# Substitutions in a minibinder against a prenyltransferase

Target prenyltransferase: METNSIPLIVDLDHTLIDTDLLFLSSLGVLGKSPWLIAHYFFWLWKGKGYLKDQLVRRFEINIPELPYNDNVISYIMKRKKEGSKIVLATASHKNYAFAVAKHLKIFDDVMASNKDFNLSSHNKADTLVERFGERNFDYMGDHMRDLPVWEVSRLSIIVNATSRIIANTKHLKTLIISSKA

Starting minibinder: MISREEFFRFLRALFALVDEDFYDRYGDEIDEDMDDDTIADKYLELFEKEAKRYGGDTAIRIMRFLISYLRRLR

Predicted structure:
């Protein structure tokens, strides 16, 4: 009888996967084209979004071979069985976000950054509150950048919590998940 | 010749170039009382540990070179 109407919002980098897609693409581009490191300085000078776009367009990530966190996926499946809507919400490039969602087939919706809006930190918090209501969603993240989102969520789910994050989330209802080696 | 502040600004920029959250993720591993070379070595060690997991040997060599060059500017 009980259905869980509270959506579960899941971040991508260092949460669903045990790496960062910008980092992986940065390494990949240099592995293929080492001379482009000079271009990284120029692209970064134009902005983080510009750098990210240039890297994404030059390196195809092997989505099935990403280091998915088994404990995170297990928790997502538990919440799906309880009737929760599962949403992927990431600052990562939309092409990667949609590719991951298509591969895993566990998400009901995908929210990702675009050129005009960076879905991170306070912007992510504001967007989630506008869409779902304050404290009407559970949020899974890993980083101090996620603190503004945890502050407005019902349940703060923290992947591989550091001492710093634990200290800064003592006032919140938390659940800690460790990644599997 | 560059100042300590310029050195650390450039050092942080180099790691952010490849991993935008590197400093924020590993900043707690740095004691502010460490000397400049020790901090740079520690950041490089942390970068190499993560990058090796994903075949980043070329990136590691480039970062070693850039950091070595940065140290010569002091």
């Amino acid at each position: 009888m009980e259905t869980n109407s509270i959506p579960l919002i899941v971040d991508l980098d260092h949460t669903l996967i045990d790496t960062d897609l910008l980092f992986l693409s940065s390494l990949g581009v240099l592995g293929k084209s080492p001379w482009l490191i000079a271009h990284y300085f120029f692209w970064l000078w134009k902005g983080k979004g510009y750098l990210k776009d240039q890297l994404v367009r030059r390196f195809e990530i092997n989505i099935p071979e990403l280091p998915y966190n088994d404990n995170v996926i297990s928790y997502i499946m538990k919440r799906k069985k309880e009737g929760s809507k599962i949403v992927l919400a990431t600052a990562s490039h939309k092409n990667y976000a949609f590719a991951v969602a298509k591969h895993l087939k566990i998400f009901d919706d995908v929210m990702a950054s675009n050129k005009d809006f960076n879905l991170s930190s306070h912007n992510k918090a504001d967007t989630l509150v506008e869409r779902f209501g304050e404290r009407n969603f559970d949020y899974m993240g890993d980083h101090m950048r996620d603190l503004p989102v945890w502050e407005v969520s019902r349940l703060s789910i923290i992947v591989n919590a550091t001492s710093r994050i634990i200290a800064n989330t003592k006032h919140l209802k938390t659940l800690i998940i460790s990644s599997k080696a | 010749m560059i100042s300590r502040e310029e050195f650390f600004r450039f050092l942080r920029a180099l790691f952010a170039l490849v991993d935008e959250d590197f400093y924020d993720r590993y900043g707690d591993e740095i004691d502010e009382d460490m000397d400049d070379d020790t901090i740079a070595d520690k950041y490089l060690e942390l970068f190499e540990k993560e990058a090796k997991r994903y075949g980043g040997d070329t990136a590691i060599r480039i970062m070693r070179f850039l950091i070595s060059y940065l140290r010569r500017l002091r």

All structures and binding outcomes here were computed, not measured.

1. Put simply, Phe47 to Trp, Tyr54 to Ile and Ala59 to Ser together made the binder stick far less tightly in the prediction. In the starting design, Phe47 in helix 3 lay against the target's Phe23, while Tyr54 touched target Thr19 and Leu24 and hydrogen-bonded to the backbone of target Asp18. Ala59, in helix 4, met target Leu30. The mutant could not be placed reliably, and no single substitution could be blamed. The starting design remained the baseline.

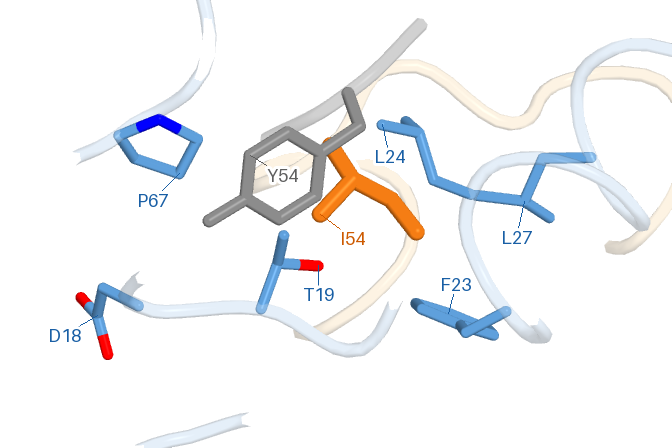
Tyr54 to Ile, overlaid on the baseline pose, with the old side chain gray, the new one orange and target residues including Asp18, Thr19 and Leu24 blue. Here and below, any dashes link polar atoms that lie close in one sampled model; the discussion ignores those that don't recur across predictions.

2. The Ala59 to Tyr change hurt predicted binding badly. Alanine's methyl group had rested on the target's helical Leu30, and with tyrosine no dependable binding arrangement emerged. There was probably too little room for an aromatic ring.

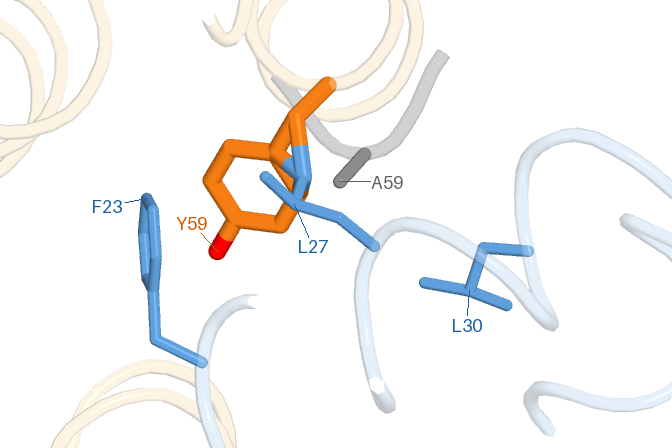
Ala59 to Tyr beside target Phe23, Leu27 and Leu30.

3. The Leu66 to Asn mutant was predicted to be a worse binder than the baseline. This helix 4 leucine only grazed target Ile37. Asparagine made no lasting contact, and the binder's Leu14 also lost its packing against target Phe41. Leu66 may have supported the surrounding hydrophobic surface in a way a polar amide could not.

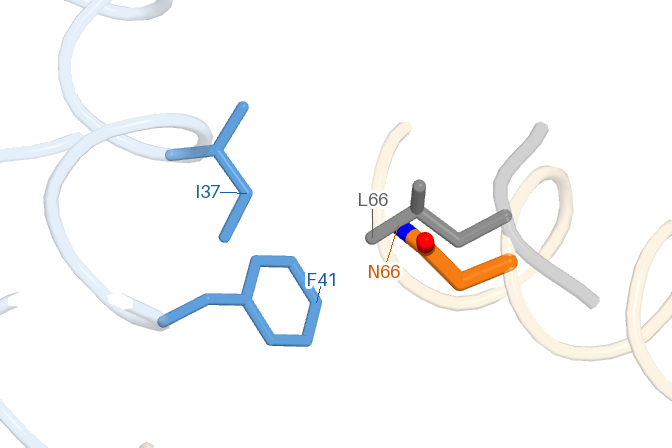
Leu66 to Asn near target Ile37 and Phe41.

4. With Leu17 to Glu in the binder, predicted binding went down sharply. From helix 1, leucine had nestled among the target's Tyr40, Phe41 and Leu44, whereas the mutant had no trustworthy placement. Pressing a carboxylate into that oily patch would likely strip it of water with little in return.

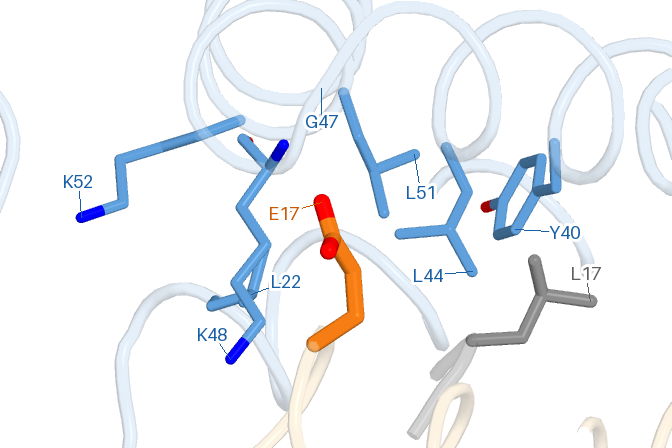
Leu17 to Glu, overlaid on the baseline pose, near target Tyr40, Leu44 and Lys48.

5. So here was the deal with Asp19 to Arg: it was predicted to bind far worse. This loop aspartate touched target Phe23 and sat near the like-charged target Asp20, so a positive charge might have seemed a natural match. Yet the mutant found no convincing position on the target, a result the original contacts did not explain.

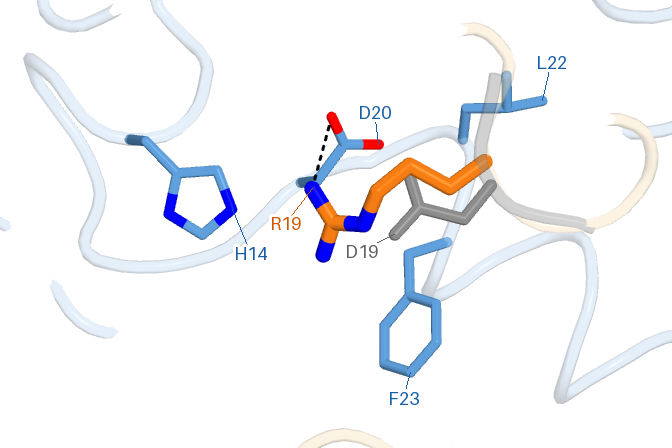
Asp19 to Arg beside target His14, Asp20 and Phe23.

6. Put simply, Leu17 to Tyr loosened the binder's predicted grip. Tyrosine kept target Leu44 but traded Tyr40 and Phe41 for Lys48 and Leu51, hydrogen-bonding to the Lys48 backbone. Other helix 1 residues gained packing, while the binder's Asp28 lost its salt bridge to target Arg164. Like the glutamate result, this suggested that the site suited a medium-sized, nonpolar side chain.

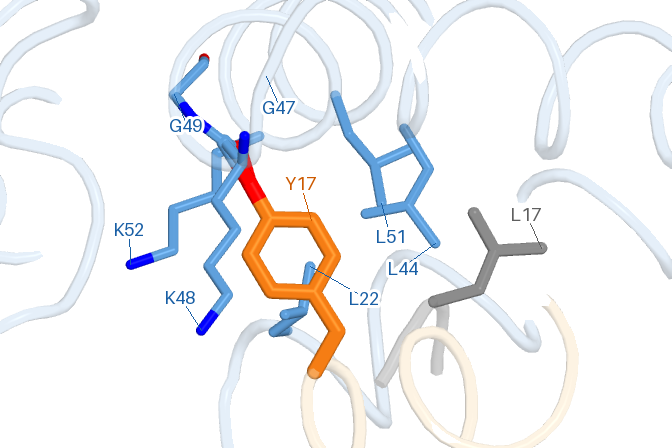
Leu17 to Tyr, with the baseline overlaid on the new pose, near target Leu44, Lys48 and Leu51.

7. The mutant combining Val18 to Phe, Glu50 to Lys and Leu70 to Tyr was predicted to be about as good a binder as the baseline. In helix 1, Phe18 kept valine's packing with target Phe23 and Ser26 and reached Leu27 and Leu30, but lacked its backbone hydrogen bond to Ser26. Lys50 in helix 3 formed a salt bridge with target Asp20, and Tyr70 in helix 4 made no stable target contact. Losses elsewhere, including the bridge from binder Asp28 to target Arg164, may have offset the gains. The trio was not kept.

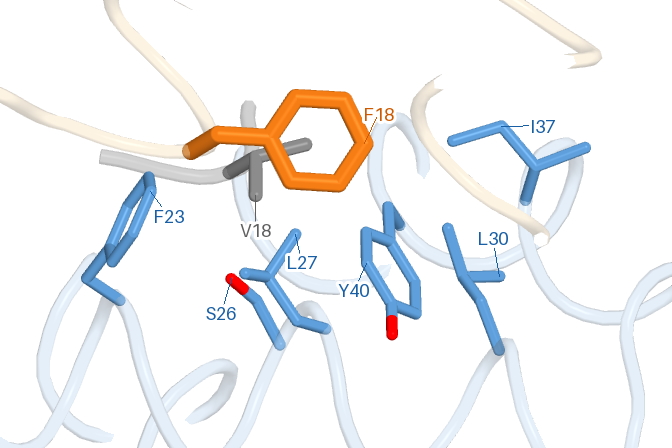
Val18 to Phe among target Phe23, Ser26, Leu27 and Leu30.

8. The Tyr54 to Glu change was roughly neutral for predicted binding. Glutamate gave up the hydrogen bond to target Asp18 and the contact with Thr19, but lay against target Phe23 and Leu24. The binder's Glu20 also gained a salt bridge to target Lys48. The tyrosine ring therefore seemed dispensable, and the baseline stayed as it was.

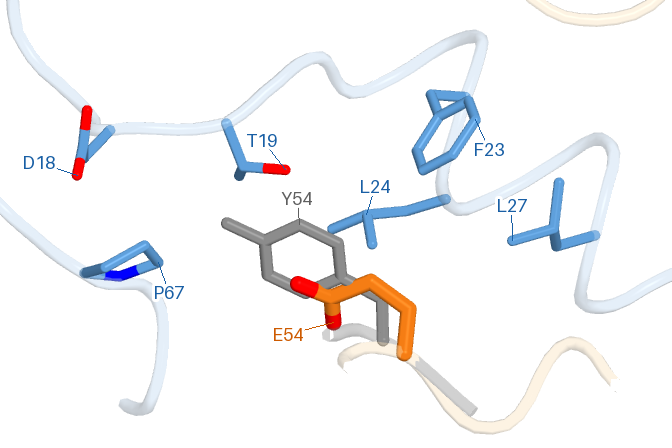
Tyr54 to Glu near target Asp18, Thr19, Phe23 and Leu24.

9. With Ile62 to Thr, modelled binding went down. In helix 4, isoleucine had spanned the target's Leu30, Pro34 and Ile37. Threonine reached only Ile37, and the binder's Thr58 lost hold of Leu30 too. A smaller, more polar side chain apparently covered this hydrophobic stretch less well.

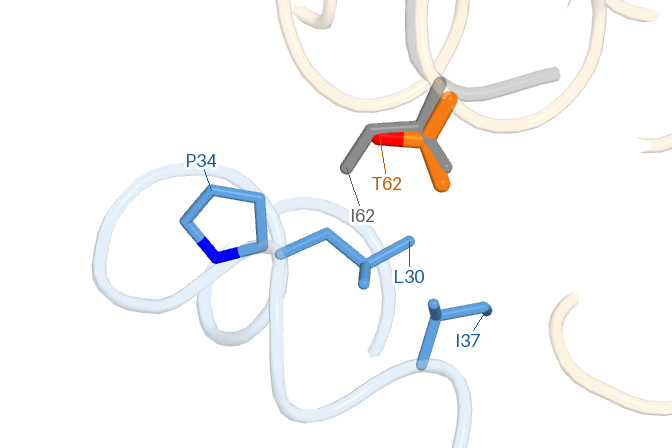
Ile62 to Thr beside target Leu30, Pro34 and Ile37.

10. Here was the deal with Ala13 to Met: it was predicted to bind far better. Alanine, in helix 1, had made no consistent target contact, but methionine reached the target's Phe41. Its long, flexible side chain can mould itself to an aromatic ring, which plausibly extended the hydrophobic interface. The binder's Glu20 also gained salt bridges to target Lys48 and Arg145, although these had appeared in mutant 7 with no net benefit. This mutant became the baseline.

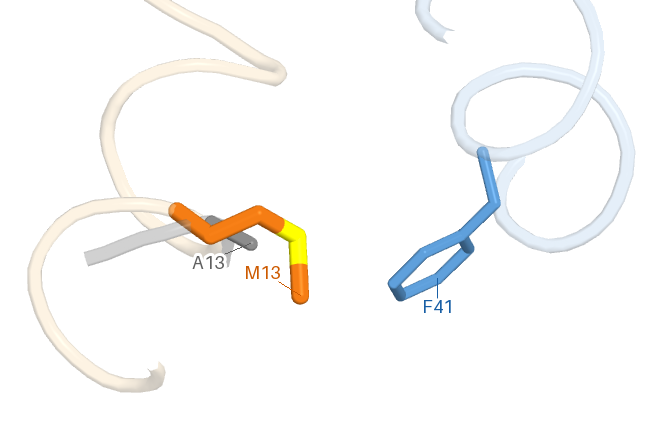
Ala13 to Met beside target Phe41.

11. Put simply, Leu14 to Met made the new baseline stick less tightly in the model. This helix 1 leucine had leaned on target Phe41, while methionine held no steady contact, and binder Glu20 lost its bridge to target Arg145. Leucine's branched shape may have mattered here, beyond being hydrophobic.

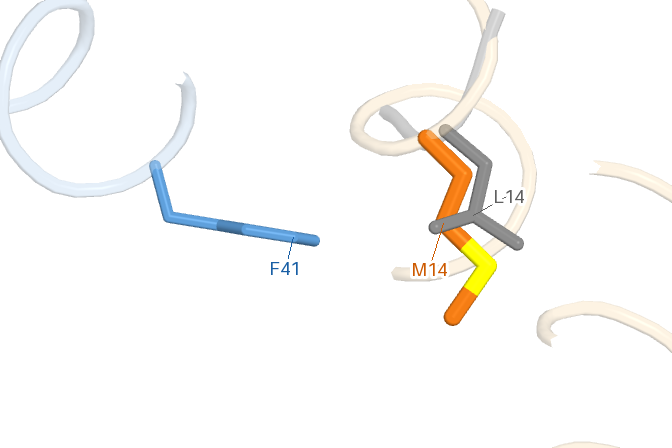
Leu14 to Met beside target Phe41.

12. The Val18 to Thr change hurt predicted binding. Valine had touched target Ser26 in this baseline, but the binder shifted and threonine met target Lys48 instead. Despite some new packing elsewhere, binder Leu14 and Leu17 both came away from target Phe41. Since threonine and valine are similar in size, the added hydroxyl was the likely cause.

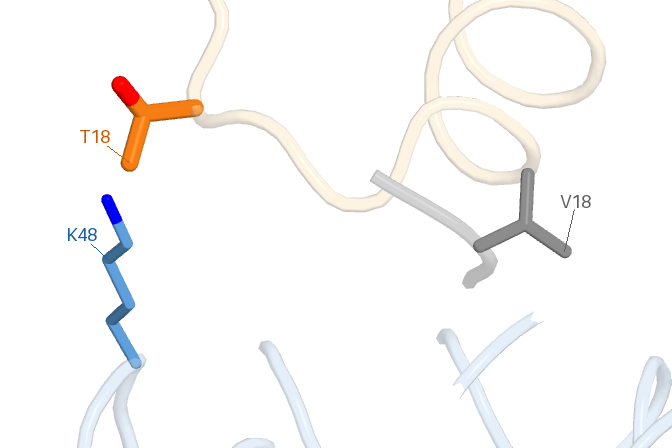
Val18 to Thr, with the baseline overlaid on the new pose, near target Lys48.

13. The Asp19 to Lys mutant was computed to be a far worse binder than the baseline. Lysine kept the contact with target Phe23, made a salt bridge to target Asp20 and hydrogen-bonded to target His14. However, binder Glu20 lost its bridge to target Arg145, and binder Arg25 came close to that same positive residue. Given the earlier arginine result, a positive charge here may have disturbed the wider charge network.

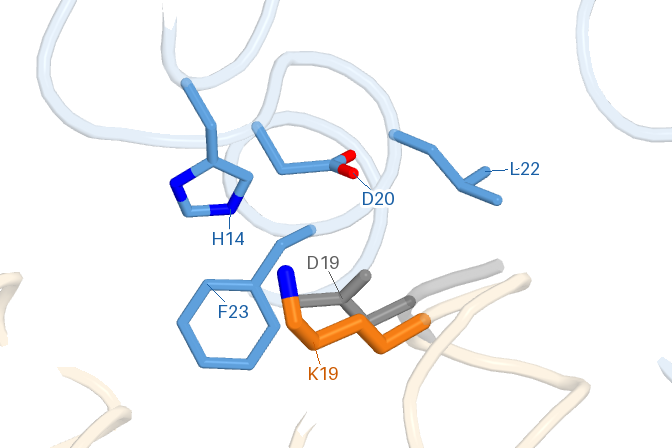
Asp19 to Lys beside target His14, Asp20 and Phe23.

14. With Val18 to Phe, Gly27 to Ala and Ile62 to Tyr together, predicted binding went up. Phe18 extended beyond target Ser26 to Phe23, Leu27, Leu30 and Tyr40, and made a main-chain hydrogen bond with Phe23. Tyr62 preserved isoleucine's packing and added a hydrogen bond to the backbone of target Pro34. In helix 2, Ala27 just brushed target Arg164, where glycine had made no lasting contact. Fuller packing or a steadier helix could have contributed, but no substitution was tested alone. All three entered the baseline.

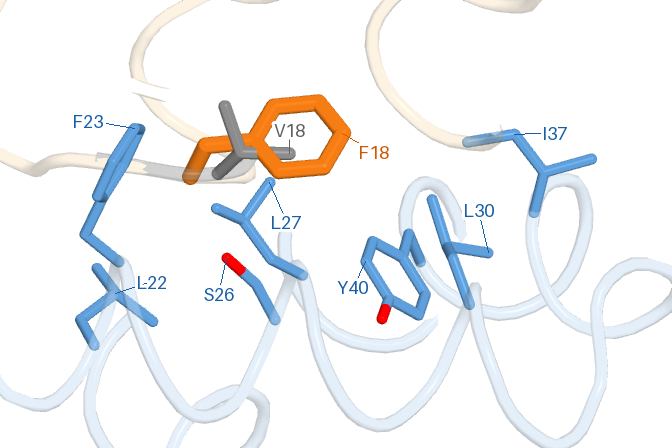
Val18 to Phe among target Phe23, Ser26, Leu27, Leu30 and Tyr40.

15. So here was the deal with Ala16 to Val, Phe18 to Met and Phe47 to Met: the mutant was predicted to bind far worse. Ala16, in helix 1, had only skimmed target Leu22 and Leu51, while both phenylalanines had pressed against target Phe23. No reliable complex emerged. Losing both rings may have been costly, as may valine's weaker taste for helices, but the effects could not be separated and the baseline stood.

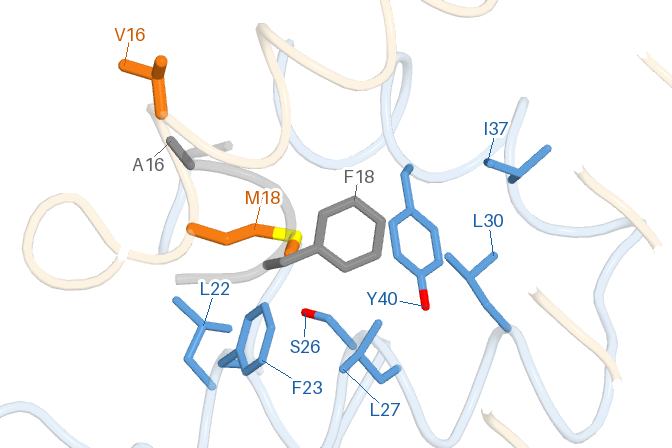
Phe18 to Met and Ala16 to Val near target Leu22, Phe23, Leu27 and Tyr40.

The best design was mutant 14, which carried Ala13 to Met, Val18 to Phe, Gly27 to Ala and Ile62 to Tyr. It was predicted to bind far better than the start, with a confidently modelled interface.

Its sequence: MISREEFFRFLRMLFALFDEDFYDRYADEIDEDMDDDTIADKYLELFEKEAKRYGGDTAIRYMRFLISYLRRLR

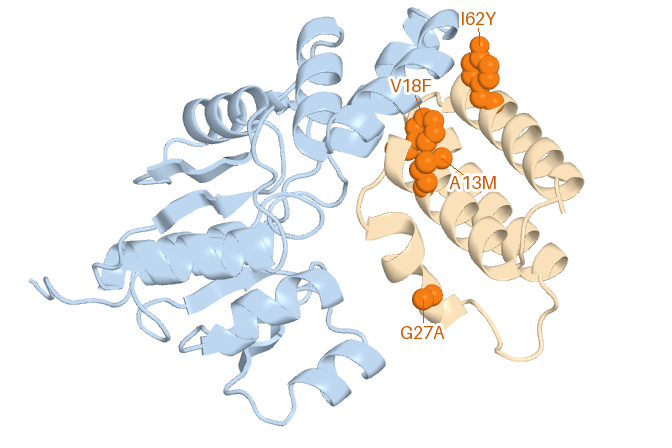
The whole final complex, with the target pale blue, the binder pale orange and side chains that differ from the start as orange spheres.

For this target, the predictions favored well-fitted hydrophobic cover of two helical patches. The binder's Met13, Leu14 and Leu17 covered the target's Tyr40, Phe41 and Leu44, with methionine at 13 the clearest single gain and leucine preferred at the other two. Binder Phe18, Phe47, Ala51, Thr58 and Tyr62 covered the surface from target Phe23 to Ile37, though the aromatics at 18 and 62 were favored only as part of a combination. Alongside these patches, the binder's acidic Glu20 paired with target Lys48 and Lys52, and its Asp21 with target Arg145.

Binder position 54 tolerated glutamate, but the predictions argued against a positive charge at 19, glutamate or tyrosine at 17, a bulky ring at 59, and small polar side chains at 18, 62 or 66.